# Side-chain swaps in a minibinder against a DUF2846 protein

Target, a DUF2846 domain-containing protein from Burkholderiales: MKKLFRALLISAGAALVATGCASGPQYKDVASAIPTLAADHGRIYFFRSSNFGGAAIQPEIKLNDKVVGRSVPGGFFFIDEMPGEYTVSTSTEVKRNIKFMLHAGDTKYVRTSVSMGLLVGRVTPTLDDPETAPQEVEQLTYTGTPISPAAK

Starting minibinder, 93 residues: HHHISPEEAAAFGEMMKQVAQRQAEAADEGDGELSIEQLVEVMLEKLEENGLSFEGWAEYAKVDPYLRAKLNKPKFQEFLRLLRQKWEEAQAQ

Predicted starting complex, target first:
Amino acid sequence: MKKLFRALLISAGAALVATGCASGPQYKDVASAIPTLAADHGRIYFFRSSNFGGAAIQPEIKLNDKVVGRSVPGGFFFIDEMPGEYTVSTSTEVKRNIKFMLHAGDTKYVRTSVSMGLLVGRVTPTLDDPETAPQEVEQLTYTGTPISPAAK
Amino acid sequence: HHHISPEEAAAFGEMMKQVAQRQAEAADEGDGELSIEQLVEVMLEKLEENGLSFEGWAEYAKVDPYLRAKLNKPKFQEFLRLLRQKWEEAQAQ
């Protein structure tokens, strides 16, 4: 009864699917494939709570004016970048952006949050607390580009 | 069956991205929220710019997940009445 045993293991993840969360592998299923951060790079996580409010509003996220992904409810992704100054914005919010310095070995956590408007919502980036954000990211679904199998 | 074609729905979807961009750019005060009257002005501008009608947009609102969830809300109903009124005034020009 391999299907029943596999279904039992998947049913913990299936509860997330039943709620209409972001589709893709959960953090726990991709964690071992996340590359070790290169010594001369920093890492920037982008994430959004699984809160249903404004779920249809999934704007592009820009890093130094270049699109790097989308803000998806319950989703996360990450980008490794050279040290330097970075600005994060979304296509729905140009005034409330954030700026930060990324140093080699740094890991930054950028939360995107929805405020609901009458006709459209706004998705605003904030730099989150590195002591608590990892625990929230560990509950989320990976929405980034597929991890290259050539890495191993 | 709904009355809006997939091509019309896509056109309204693109227009609503322009509305969202205008709201983000024009929000200089408070929480960055435009008033109902300001939103009506933006909507009229974008309908004209895109060659779209209020009647078409009203059908789009019935199928768009974000707008559809608001159809029975009093503030949205007030917005619809004002938008319709201003649209009709502009057409009677």

The site centered on a hydrophobic target loop, G117 to V120. Nonpolar side chains from all five binder helices gathered around it, while binder Y66 and K70 hydrogen-bonded to its backbone. At a second patch, binder A24 rested against target V94, and binder D28 formed a salt bridge with target K95.

All structures and outcomes here were computed, and nothing was measured. Each mutant carried one swap and was compared with the template, the best design up to that point, which changed only when a mutant improved on it.

## Helix 4 and the backbone of the target loop

The K70Q mutant was predicted to bind about as strongly as the starting design. The lysine had hydrogen-bonded to the backbone of target G117 and leaned against L118, whereas glutamine bonded to the backbone of both. The trade appeared even, and the template kept K70.

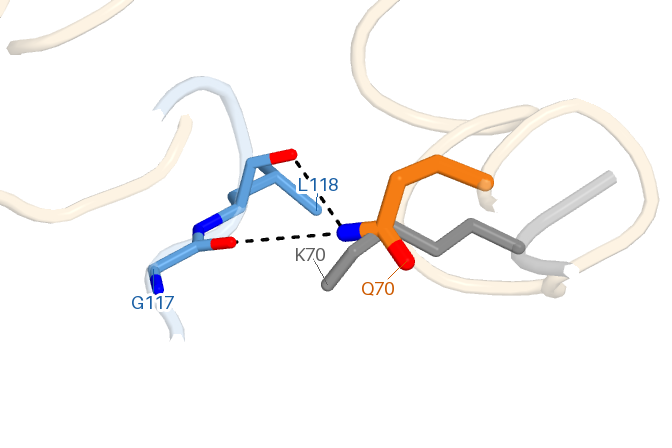
K70Q beside target G117 and L118, with the old side chain in gray, the new one in orange and target residues in blue. Only one of the repeated predictions is pictured each time, with dashes for its possible hydrogen bonds; a bond that most other predictions lack is treated as absent in the text.

Under L67Q, predicted binding was far better. Leucine had made a nonpolar contact with target L119, while glutamine hydrogen-bonded to that residue's backbone. The pose shifted, and binder Q23, A24 and A27 gained contacts with target E93, T92 and V94, respectively, as binder L39 and Y66 lost some of theirs. Even a hydrophobic loop has polar backbone groups, and satisfying one probably helped, as may the closer fit of helix 1. This mutant became the template.

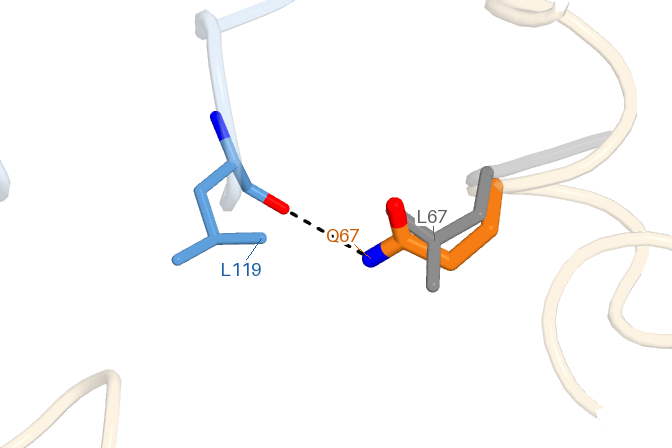
L67Q beside target L119, with the old binder laid onto the new pose.

## Along helix 1

V19W versus the new template: the mutant was expected to bind far more weakly. Valine had only grazed target L119, and with tryptophan the binder could not be placed reliably. The large ring may not have fitted there.

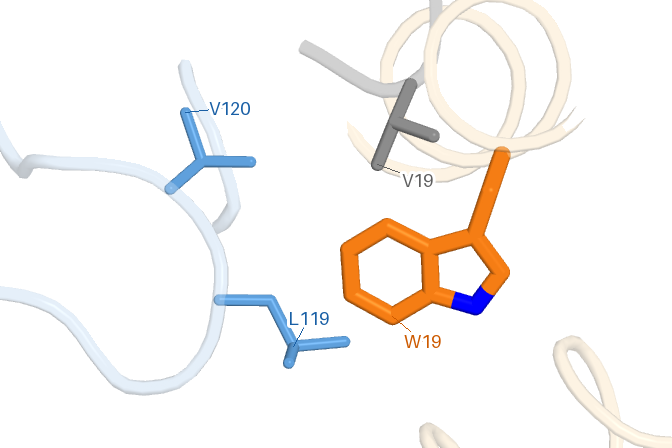
V19W with target L119 and V120.

The computed binding outlook for A24E was negative. Alanine had sat against target S91, with a backbone-to-backbone hydrogen bond to T92. Glutamate reached target P59, the backbone of E60 and, through a salt bridge, R70. However, it lay near the like charge of E60, and both the T92 bond and a salt bridge from binder D31 to target K95 disappeared. These costs apparently outweighed the gains.

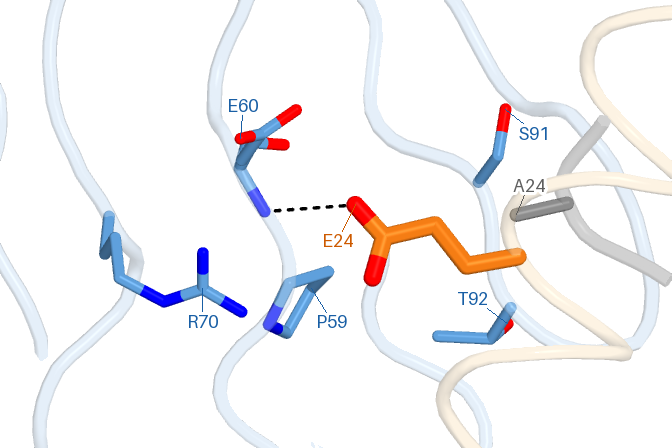
A24E among target P59, E60, R70, S91 and T92.

The D28T swap sharply decreased the binder's predicted affinity. Threonine kept aspartate's hydrogen bond to target S91 but lost its salt bridges to K62 and K95. This suggested that the negative charge beside those lysines was what mattered.

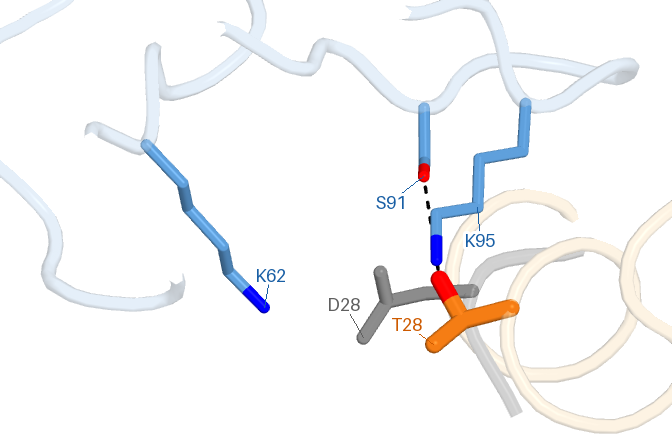
D28T with target K62, S91 and K95.

## Around the target loop and the lysine patch

K70Q was built again, now from the template carrying Q67, and was modelled as the stronger binder. In this pose, lysine had touched target M116 and bonded to the backbone of L118 and L119. Glutamine bonded to the backbone of G117 and L118, and binder Y66 gained packing against target L119 and G121 while losing a hydrogen bond to the latter. The earlier shift in pose may explain why a once neutral swap now helped. Q70 joined the template.

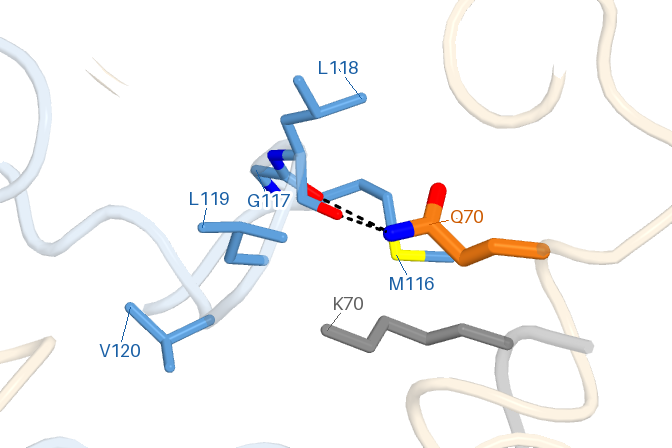
K70Q beside target residues M116 to V120.

The A27L mutant was predicted to bind much less strongly. Alanine on helix 1 had fitted against target V94, and with leucine no dependable arrangement of the complex emerged. The space probably suited a methyl group and little more.

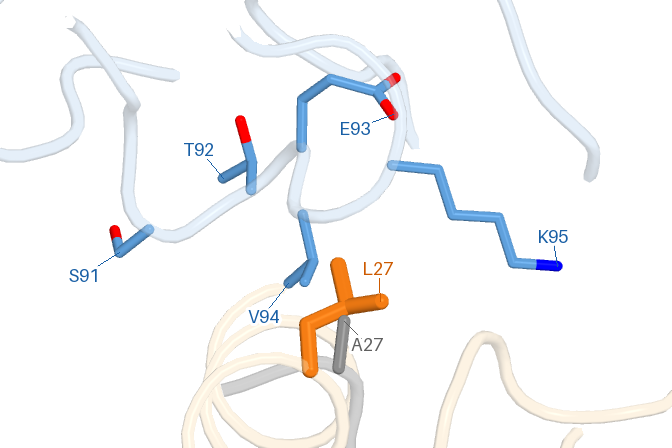
A27L beside target residues S91 to K95.

Under W57V, modelled binding was worse. Tryptophan had reached from helix 3 to target L119, but valine made no lasting contact. Though also hydrophobic, it was presumably too short to cover the leucine.

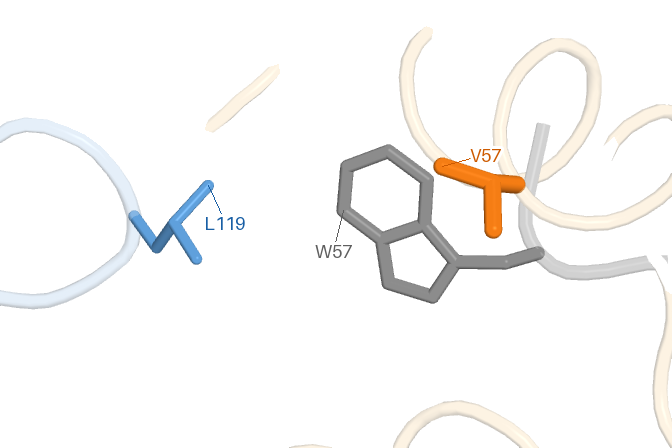
W57V with target L119.

Set against the template, Q21Y was expected to bind about the same. Glutamine on helix 1 had merely brushed target R70, and tyrosine brushed target Q58 and R70. The position seemed too peripheral for the ring to matter, and Q21 stayed.

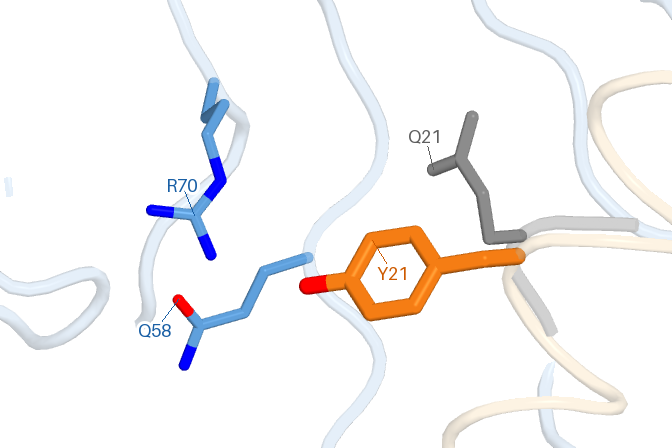
Q21Y with target Q58 and R70.

For D28W, the predicted outlook was strongly negative. The swap removed the charge that had paired with target K62 and K95, and the binder's placement became uncertain. As with threonine, the missing charge was a likely cause, perhaps compounded here by bulk.

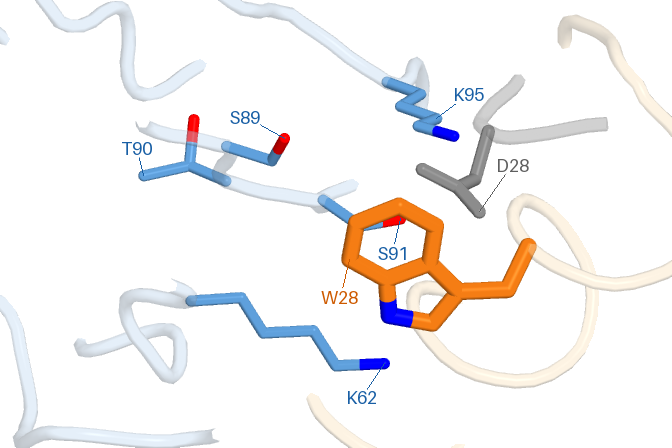
D28W near target K62, S91 and K95.

Within helix 4, Q70L greatly decreased computed affinity. Leucine lay against target M116 and L119, but its side chain could not reproduce glutamine's hydrogen bonds to the G117 and L118 backbone. The pose shifted, and binder F76 lost contact with target L118. Lysine and glutamine had both bonded to the loop's backbone, so this position appeared to need a hydrogen-bond donor despite its oily surroundings.

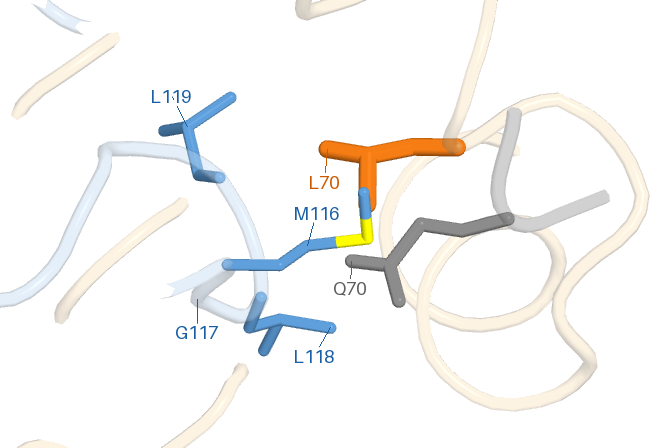
Q70L beside target residues M116 to L119.

## The margins of the interface

The K75A mutant, built from the same template, was predicted to be by far the weaker binder. On helix 5, both lysine and alanine only skimmed target L118. Elsewhere, binder E33 ceased to sit near the like charge of target E93, which should hardly have hurt. The contacts did not explain the drop.

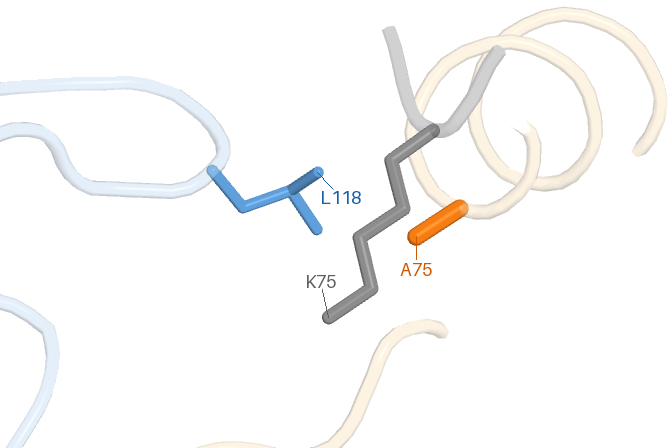
K75A with target L118.

The E14R mutant was expected to bind less strongly. Neither residue at this helix 1 position touched the target consistently, and binder E33 again parted from target E93. The charge reversal may have acted indirectly, but the contacts offered no explanation.

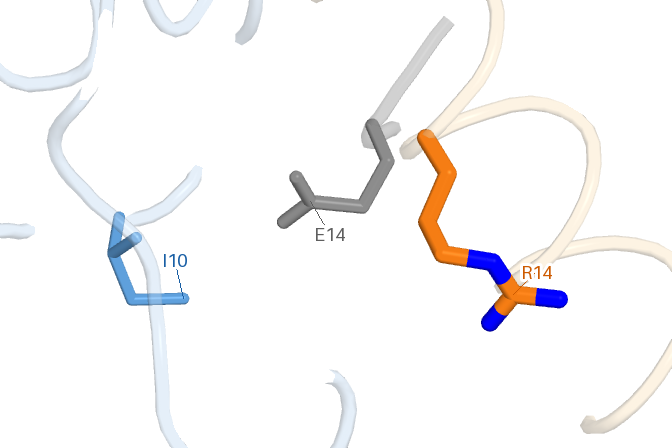
E14R with target I10.

Under M16I, computed binding was worse. Methionine on helix 1 had lightly touched target L119 and V120, while isoleucine kept only the faint V120 contact. A shorter, branched side chain may have followed the loop less well, though the evidence was thin.

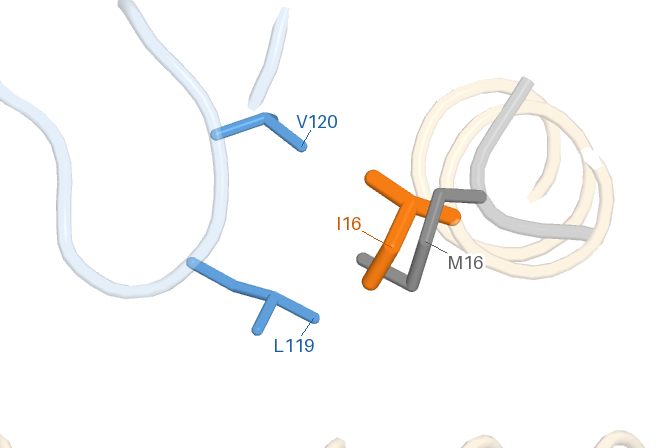
M16I with target L119 and V120.

## Helices 1 and 2 and the loop between them

L34Y versus the template: the mutant was modelled as binding far more weakly. Leucine in the binder's loop had nestled against target E93 and shared a backbone hydrogen bond with it, whereas tyrosine held no stable contact. Binder D28, D31 and G32 also lost their links to target K95, suggesting that the ring had dislodged the whole segment.

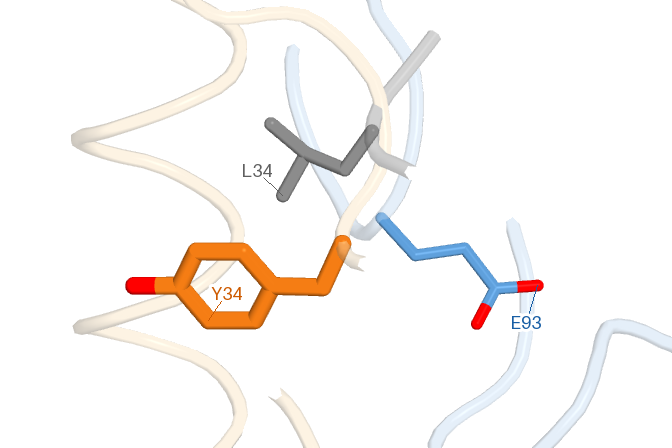
L34Y with target E93.

The predicted binding outlook for Q23L was positive. Leucine kept glutamine's contact with target E93 and added one with V120, so that it spanned the two patches. Binder I36 and L39 gained contacts with target L118 and L119, respectively, although binder F79 let go of L118. Extending the nonpolar surface around the target loop probably accounted for the gain. L23 was carried into the template.

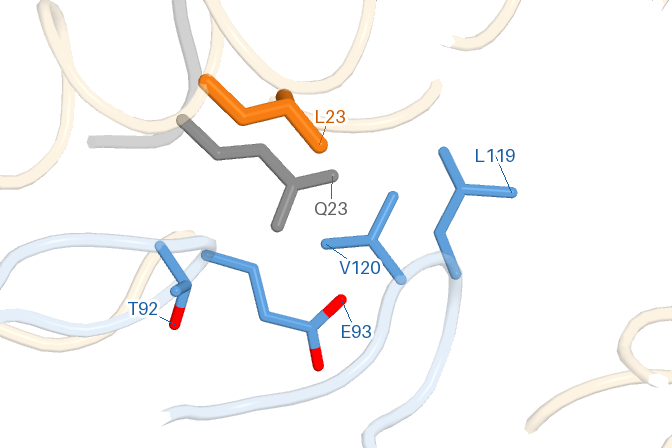
Q23L among target T92, E93, L119 and V120.

Within helix 2, L39N decreased predicted affinity. Asparagine still touched target L118 and L119, and binder L23, A27 and F79 even gained contacts. Burying a polar amide against leucines, with nothing to replace its bonds to water, was a plausible cost.

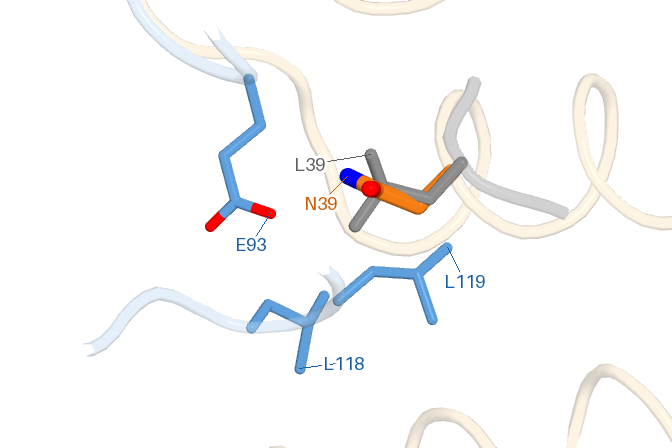
L39N with target E93, L118 and L119.

Built from the template, A24Q was much the weaker binder in the prediction. Glutamine kept alanine's contact with target S91 and reached P59, but the backbone bond to T92 was lost. Glutamate had lost the same bond, which pointed to size, more than charge, as the shared problem.

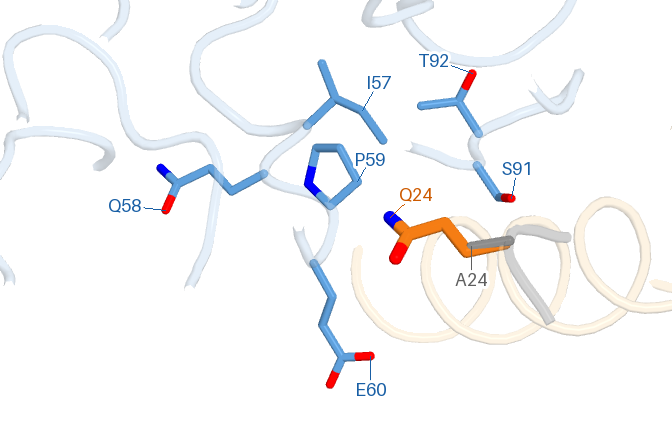
A24Q near target P59, E60, S91 and T92.

## The interface as a whole

The best design combined L67Q, K70Q and Q23L. It was predicted to bind far better than the starting design, and its interface was modelled with confidence.

Final sequence: HHHISPEEAAAFGEMMKQVAQRLAEAADEGDGELSIEQLVEVMLEKLEENGLSFEGWAEYAKVDPYQRAQLNKPKFQEFLRLLRQKWEEAQAQ

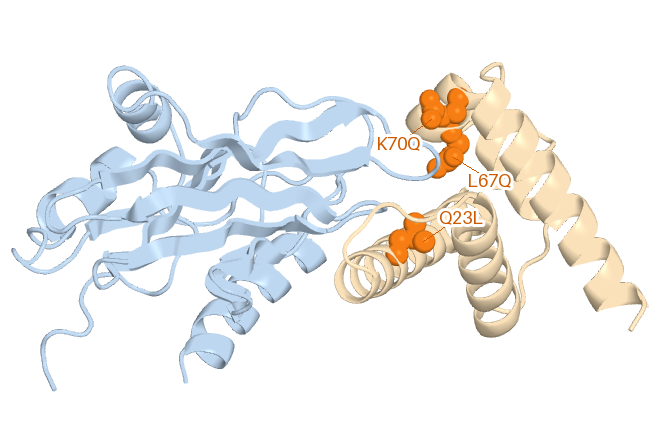
The final complex, with the target in pale blue, the binder in pale orange and the side chains that differ from the start as orange spheres.

The predictions favored a binder that met both the side chains and the backbone of the target's G117 to V120 loop. The side chains called for hydrophobic partners with enough reach, notably binder M16, L23, L39 and W57. The backbone was best served by glutamines at binder positions 67 and 70, alongside Y66. At the second patch, the predictions favored the negative charge of binder D28 beside target K62 and K95, small alanines at positions 24 and 27, and L34 against target E93.

They argued against added bulk at binder positions 19, 24, 27 and 34, a neutral residue at 28, a polar one at 39, a short one at 57, and leucine at 67 or 70. They also favored keeping binder E14 and K75, although neither had much direct contact with the target.